Mutating a nanobody against a Bacillales acyl-CoA thioesterase

Target, acyl-CoA thioesterase from Bacillales: MAYSETTIEVRYAETDQMGVVYHANYLAWLEIGRKNFMDDLHLSYYEMEQEGYFMPVLDVSLHYVSPLRYGQNAVVRTWLKGYDGIRTIYGYEVRIEKTGHIALIGETKHACVRKDNFKPVAMRRVLKKWDNKYQELIKAGSEG

Starting nanobody, numbered sequentially along its chain: EVQLVESGGGLVQAGGSLRLSCVASGIESLGIFMAWYRQPPGNERDWVATIIGGRTGYADSVKGRFTVSRDNAKNTLYLQMNSLEPEDTATYYCWDADREIWGQGTLVTVSS

Co-folded model of the target and the binder:
């Protein structure tokens, strides 16, 4: 099963008055994990955008389990949870590095559009490199 | 069961206006990524307009004449069609990309 892990040091500016990471800041961490996951596959949003496409986020689902605090490190694990050639679903798990306890479980859903006019397009038709890689990952995951 | 139902189609003279509605049932809210398509008689389904959150995009043939919008409180997607031309004659469909569902369509006929 292919996944990527990213360690993030919690910054004081990311915490709220209750002494814990403010809930919205996890989204930025998930983005970092998603970018690093793609980097590990030799894929990039930059390359996709140069080819004329965007991958907007359609849906975000987060479940908060345990707080993270200043002074801790977070480990963001990212994987491809679903892909059908049109829609892409990433899964995320954020753990407290020192204890291994889960802080957050998340999911983001994406689809592809043309950069110039937001026309919906299928990744399998316009981004063959991405489609091939993600098809391989889904097949390998179903065998594991 | 989740359904999308289009309405507001009909016969209109060239130069006229219509507002199409697409109402979702069986769900609490429309997806963030919605689009309008149309199928002219005897032709393939063509993309018309997209709305993703607060951002919109339009096919060249309708830019400046059509406006896509949504009312989240009513779970309704709209297509305001102004300055209609006979070439706009088609069955219009809404599409929810989040759920990959289509409406059944509403016929718009523009007479010269």
């Amino acid at each position: 099963m292919a996944y990527s892990e990213t360690t993030i040091e919690v910054r004081y500016a990311e915490t709220d008055q209750m002494g814990v990471v403010y809930h919205a800041n996890y989204l930025a961490w998930l983005e970092i994990g998603r970018k690093n996951f793609m980097d590990d596959l030799h894929l990039s949003y930059y390359e996709m955008e140069q080819e004329g496409y965007f991958m907007p986020v359609l849906d975000v689902s987060l479940h908060y389990v345990s707080p993270l605090r200043y002074g801790q490190n977070a480990v963001v694990r990212t994987w491809l949870k679903g892909y059908d050639g049109i829609r892409t679903i990433y899964g995320y798990e954020v753990r407290i590095e020192k204890t291994g306890h889960i802080a957050l479980i998340g999911e983001t859903k994406h689809a592809c559009v043309r950069k110039d006019n937001f026309k919906p397009v299928a990744m399998r038709r316009v981004l063959k490199k991405w489609d091939n890689k993600y098809q391989e990952l889904i097949k390998a995951g179903s065998e594991g | 069961e989740v359904q999308l139902v289009e309405s507001g189609g009909g016969l209109v003279q060239a130069g006229g206006s219509l507002r199409l509605s697409c109402v979702a049932s069986g769900i609490e809210s429309l997806g963030i990524f919605m689009a309008w398509y149309r199928q002219p008689p005897g032709n393939e389904r063509d993309w018309v307009a997209t709305i993703i959150g607060g951002r919109t995009g339009y096919a060249d043939s309708v830019k400046g004449r059509f406006t896509v919008s949504r009312d989240n409180a009513k779970n309704t997607l709209y297509l305001q069609m102004n300055s209609l031309e006979p070439e706009d004659t088609a069955t219009y469909y809404c599409w929810d990309a989040d759920r990959e569902i289509w409406g059944q369509g509403t016929l718009v006929t523009v007479s010269s």

All structures and binding effects described here are computed predictions, not laboratory measurements.

1. What does I32L do in the nanobody's CDR1 loop? It is predicted to be neutral, so the starting design remains the parent sequence. Ile32 rests against target Leu58, whereas leucine only grazes target Val57 and Leu58. Elsewhere, binder Phe33 gains contact with target Pro56, and binder Asp98 forms a salt bridge with target Lys109 but nears the like-charged target Asp59. These changes may cancel out.

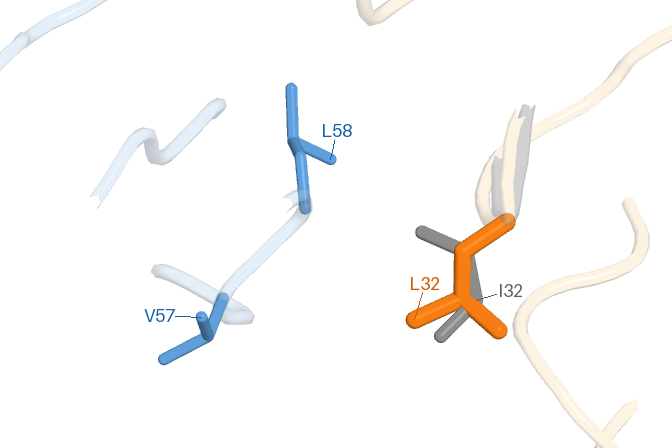
I32L beside target Val57 and Leu58, with the old side chain gray, the new one orange and target residues blue. The close-ups each come from a single predicted structure, whose polar contacts are dashed; some don't hold up in repeat predictions, and the text doesn't count them.

2. How does F33Y/G57R/Y58R fare? This candidate scores far below the parent sequence and is dropped. Binder Phe33 normally sits against the nonpolar target residues Leu58, Ala111, Val113 and Pro120, while binder Gly57 and Tyr58 hardly reach the target. The mutant cannot be placed reliably. A tyrosine hydroxyl may suit that nonpolar patch poorly, but either arginine could also be responsible.

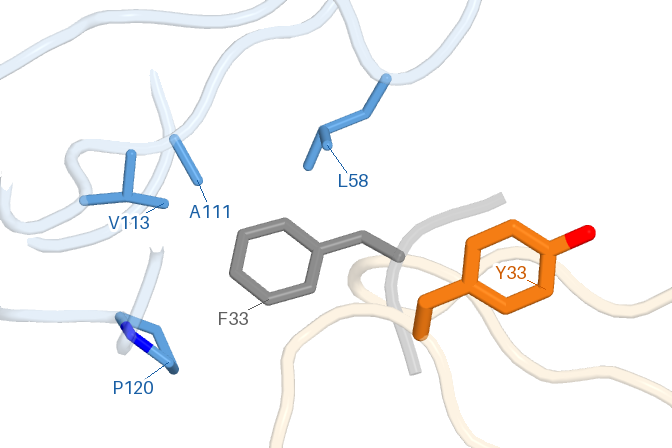
F33Y with target Leu58, Ala111, Val113 and Pro120.

3. What follows from R55Q/A97L/E100D? Predicted affinity rises, and this candidate becomes the parent sequence. In CDR3, Ala97 only brushes target Arg87, but leucine lies against both Arg87 and target Ala111. Binder Asp100 keeps the Arg87 contact without glutamate's closeness to the negative target Asp84, and binder Gln55 stays on target Phe118. Fuller packing and relief of that repulsion plausibly help, although binder Asp98 now approaches target Asp59.

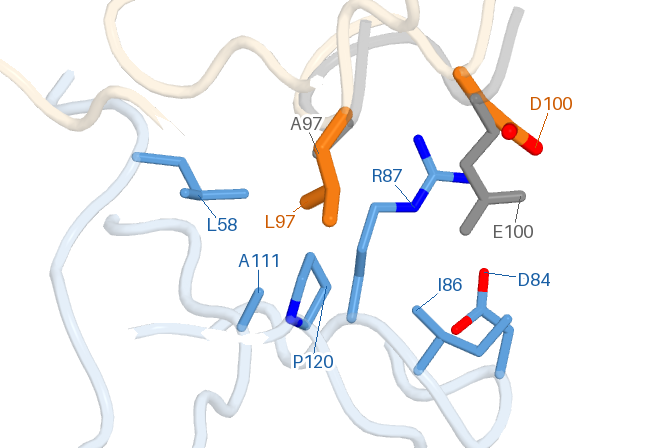
A97L and E100D with target Asp84, Arg87 and Ala111.

4. Where does F33Y/Q55Y/G57A lead? It brings a large predicted loss and is discarded. In the parent sequence, Phe33 meets target Leu58, Val113 and Pro120, Gln55 meets target Phe118, and Gly57 skims target Asn117 and Phe118. No dependable arrangement emerges for the mutant. As in candidate 2, F33Y accompanies the replacement of Gly57, so their effects cannot be separated.

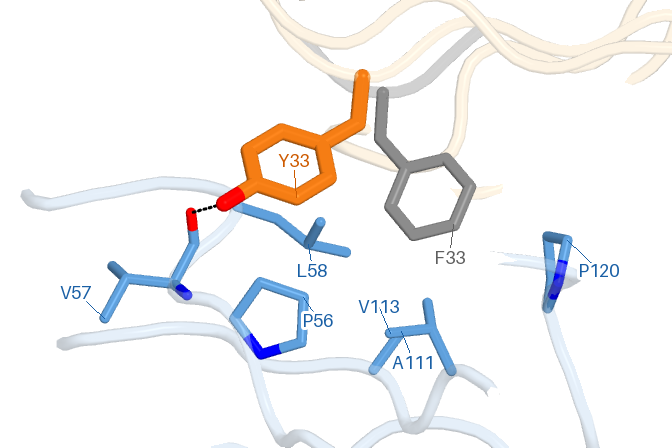
F33Y among target Pro56, Leu58, Val113 and Pro120.

5. What is the effect of Q55H/G57H/R99E? Predicted affinity falls sharply, and the parent sequence stands. Binder His57 presses on target Asn117 and Phe118, but His55 finds no lasting partner, and Glu99, like the arginine before it, only grazes target Arg87. Binder Ile32, Thr50 and Leu97 lose their packing against target Leu58, Phe118 and Arg87, respectively. Added bulk at position 57 may shift the whole nanobody, though that mutation is not isolated.

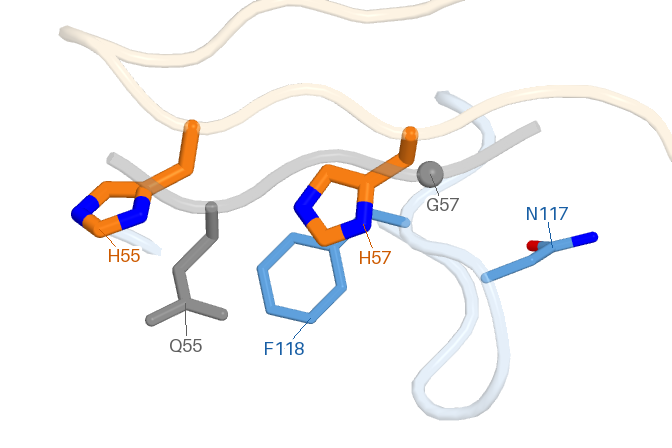
G57H and Q55H beside target Asn117 and Phe118.

6. What happens with Q55I alone? The candidate scores level with the parent sequence and is not adopted. Isoleucine leans on target Phe118 as glutamine does, and binder Asp98 is no longer close to target Asp59. A more hydrophobic side chain at this CDR2 position seems to add little.

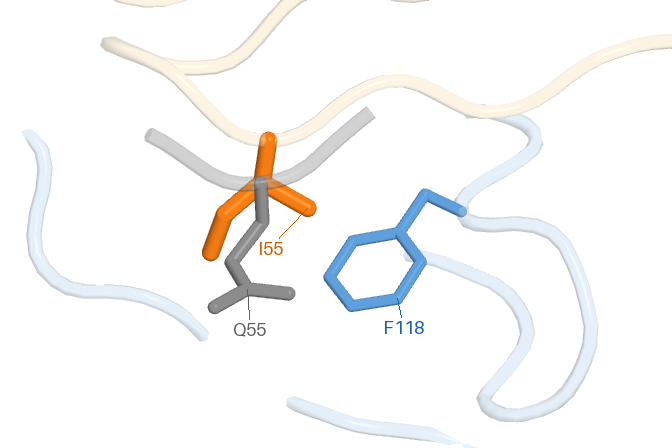
Q55I next to target Phe118.

7. How does T50P in CDR2 compare? It is predicted to be deleterious, so threonine stays. Binder Thr50 both packs against target Phe118 and hydrogen bonds to its backbone. Proline keeps the packing and reaches target Pro120 but loses the bond, while binder Trp47 loses its own Pro120 contact. The missing bond is a likely cost, and proline's rigid ring may also disturb the local backbone.

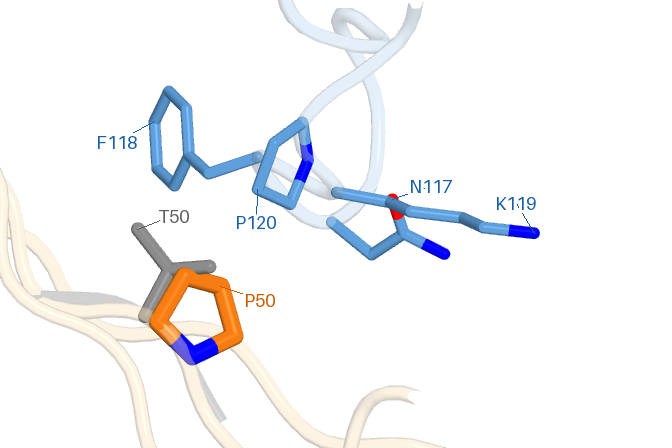
T50P with target Asn117, Phe118, Lys119 and Pro120.

8. What comes of T50N/I52Q/T56I? It scores far below the parent sequence and is set aside. Of the binder residues replaced, Thr50 bonds to the backbone of target Phe118, while Ile52 and Thr56 make only glancing contacts. The mutant has no trustworthy modelled position. Asparagine may fail to reproduce threonine's bonding geometry, but the other mutations could contribute.

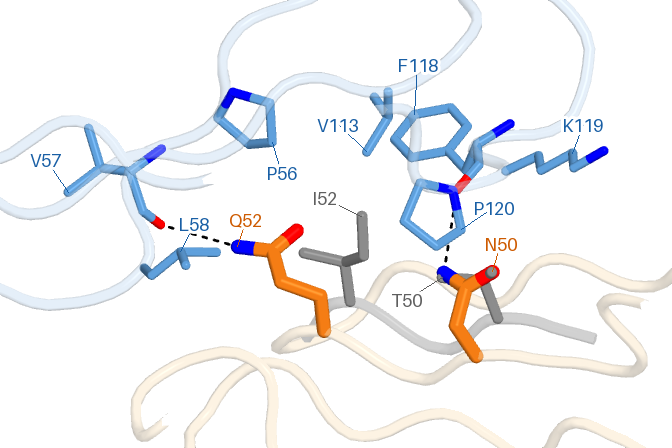
T50N and I52Q near target Pro56, Val113 and Phe118.

9. What does I52L change? Predicted affinity holds about steady, and the parent sequence is kept. Binder Ile52 lightly touches target Pro56, Val113 and Phe118, whereas leucine settles against Pro56 alone. Trading diffuse contact for a firmer local one appears to be an even exchange between these similar side chains.

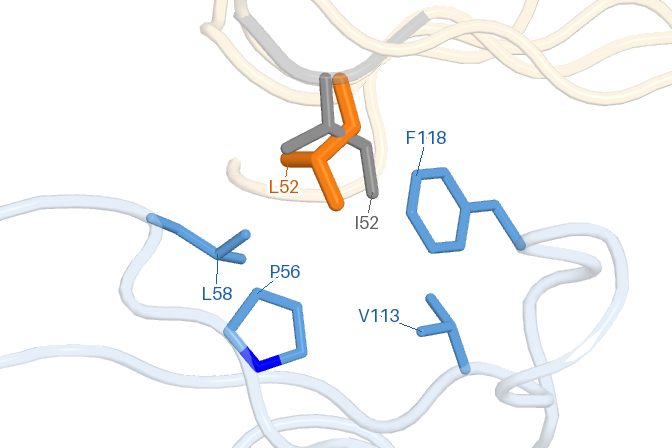
I52L with target Pro56, Leu58, Val113 and Phe118.

10. What if Q55R restores the starting arginine? The reversal is predicted to be neutral, and Gln55 remains. Both side chains lie against target Phe118. This suggests that the predicted gain in candidate 3 comes from A97L, E100D or both.

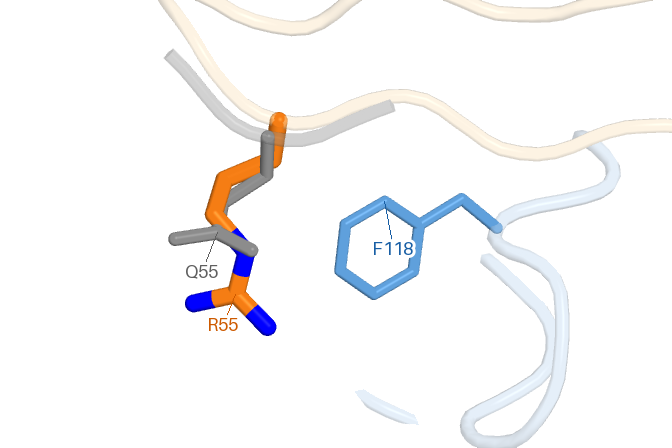
Q55R beside target Phe118.

11. How does G57S/L97F/D98E turn out? The predicted loss is large, and none of these mutations is kept. In the parent sequence, Leu97 fits against target Arg87 and Ala111, and Asp98 touches target Leu58 near Asp59. The mutant's placement is too uncertain to reveal new contacts. Phenylalanine may be too bulky, glutamate retains the negative charge, and Gly57 is again replaced, so the cause stays open.

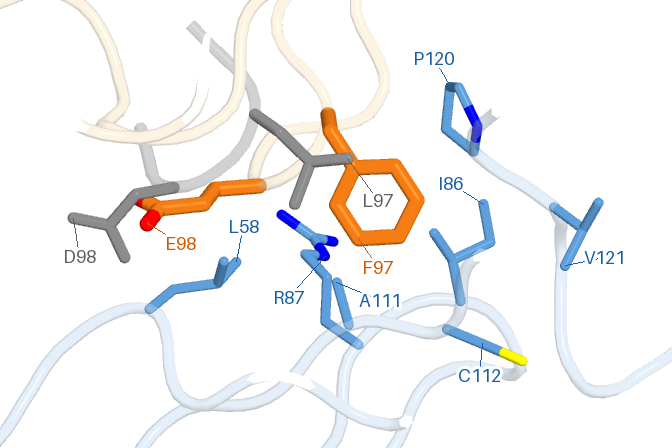
L97F and D98E with target Leu58, Arg87 and Ala111.

12. What does L97H/D98S/D100E do to CDR3? It scores about even with the parent sequence, which stays in place. Binder His97 keeps contact with target Arg87 but not Ala111. Ser98 removes the like charge near target Asp59 yet scarcely reaches target Leu58 and Lys109. Glu100 forms a salt bridge with Arg87 but nears target Asp84, and binder Trp95 loses its packing on target Pro120. Better charge pairing may offset thinner packing.

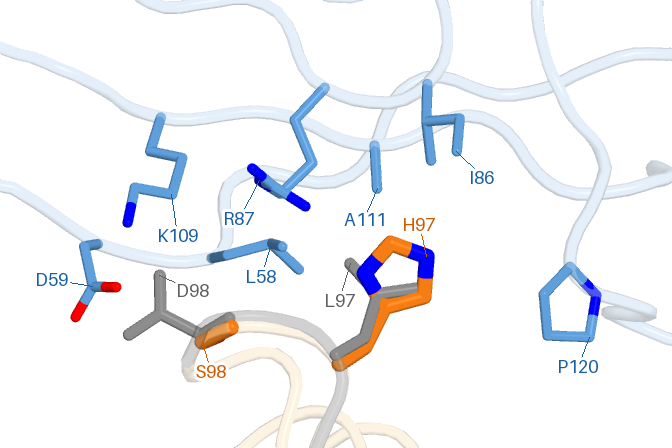
L97H and D98S with target Leu58, Asp59, Arg87, Lys109 and Ala111.

13. What about introducing a negative charge with Q55E? There is no clear predicted gain or loss, and glutamine is retained. Glutamate still rests on target Phe118. With arginine, glutamine, isoleucine and glutamate performing alike, charge appears to matter little at binder position 55.

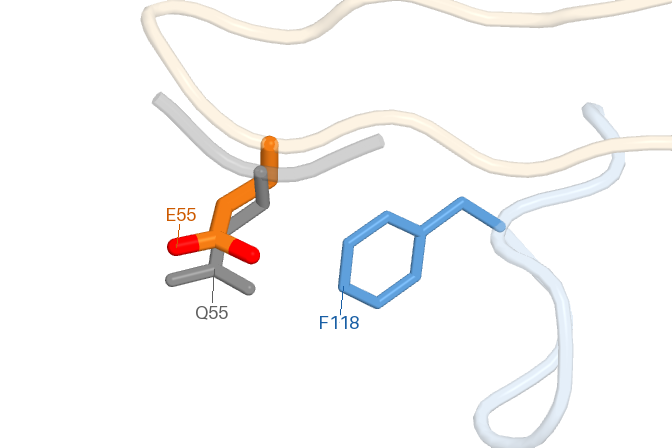
Q55E alongside target Phe118.

14. What results from D98L? Predicted affinity rises sharply, making this candidate the new parent sequence. Binder Asp98 touches target Leu58 but holds a negative charge near target Asp59. Leucine keeps the Leu58 contact and also packs against target Lys109, whose long side chain is largely hydrocarbon. The gain probably combines less repulsion with a better nonpolar fit.

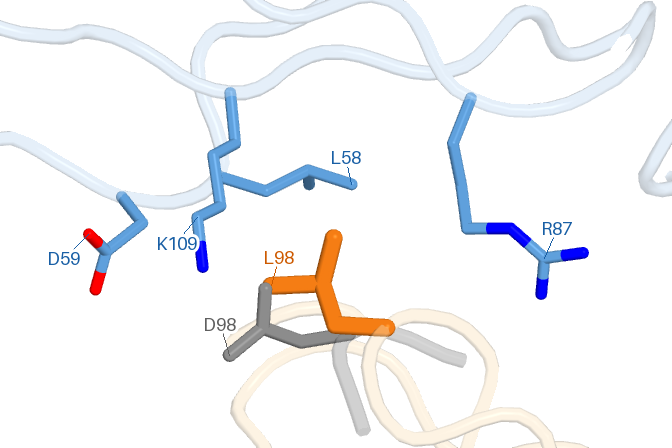
D98L with target Leu58, Asp59, Arg87 and Lys109.

15. How does G57P/L97I/L98I perform? It is predicted to be strongly deleterious and is not carried forward. In the parent sequence, Leu97 packs against target Arg87 and Ala111 and makes a backbone hydrogen bond to Arg87, while Leu98 meets target Leu58 and Lys109. The mutant yields no reliable complex. Isoleucine branches closer to the backbone and may fit poorly, or proline may distort CDR2.

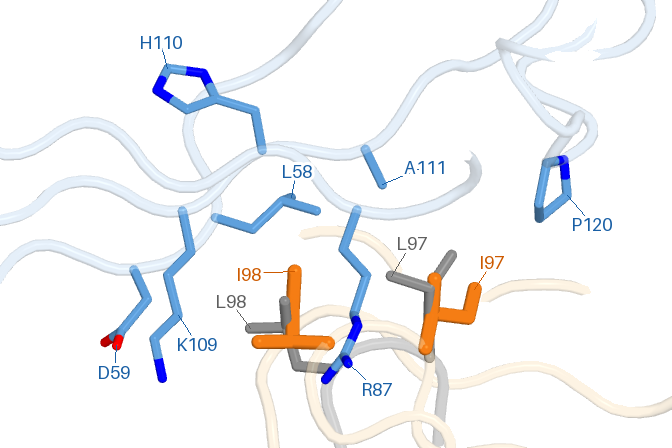
L98I and L97I with target Leu58, Arg87, Lys109 and Ala111.

16. Where does T50N/I52L/L97E land? It scores far below the parent sequence, which is retained. No convincing bound arrangement is found. I52L alone is neutral in an earlier parent sequence, so suspicion falls on the other mutations. T50N may break the hydrogen bond to target Phe118, and L97E puts a charge where leucine meets target Ala111, perhaps at a cost that the positive target Arg87 cannot repay.

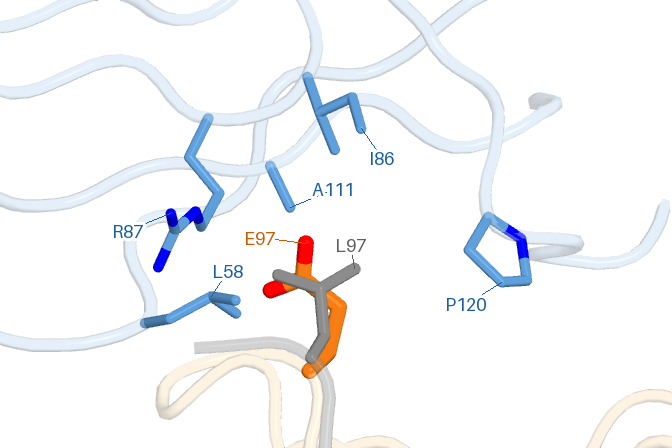
L97E near target Leu58, Ile86, Arg87 and Ala111.

17. What is the outcome of L98T? Predicted affinity falls steeply, so leucine stays. Threonine gives up the packing against target Leu58 and Lys109. It makes a backbone hydrogen bond to target Arg87, but binder Leu97 loses its own. Since threonine is also uncharged, leucine's advantage seems to involve its size and nonpolar surface as well as its lack of charge.

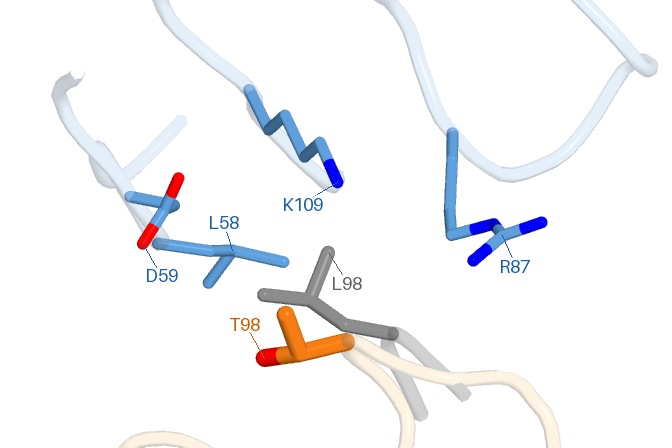
L98T with target Leu58, Asp59, Arg87 and Lys109.

The best design is candidate 14, which carries R55Q/A97L/D98L/E100D. It scores far above the starting nanobody, and its interface is modelled with confidence.

Final sequence: EVQLVESGGGLVQAGGSLRLSCVASGIESLGIFMAWYRQPPGNERDWVATIIGGQTGYADSVKGRFTVSRDNAKNTLYLQMNSLEPEDTATYYCWDLLRDIWGQGTLVTVSS

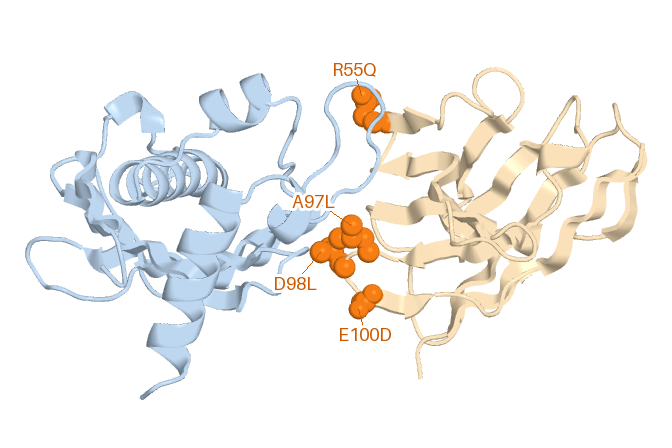
The whole final complex, with the target pale blue, the binder pale orange and side chains that differ from the start as orange spheres.

What does this target want from a binder? The predictions favor nonpolar packing supported by hydrogen bonds. Binder Ile32 and Phe33 cover target Leu58, with Phe33 extending to target Val113 and Pro120. Binder Trp47 lies along the target loop from Asn117 to Pro120, Trp95 adds to the Pro120 contact, and Thr50 bonds to the backbone of target Phe118.

In CDR3, the clearest preference is leucine at binder position 98, against target Leu58 and Lys109. Binder Leu97 and Asp100 are supported only as a pair: Leu97 packs against target Arg87 and Ala111, and Asp100 forms a salt bridge with Arg87 in the final model. Binder position 55 accepts varied side chains, and position 52 takes isoleucine or leucine.

The predictions disfavor aspartate or threonine at binder position 98 and proline at 50. They also favor keeping binder Phe33 and Gly57, since every candidate replacing either shows a large predicted loss, although neither is ever mutated alone.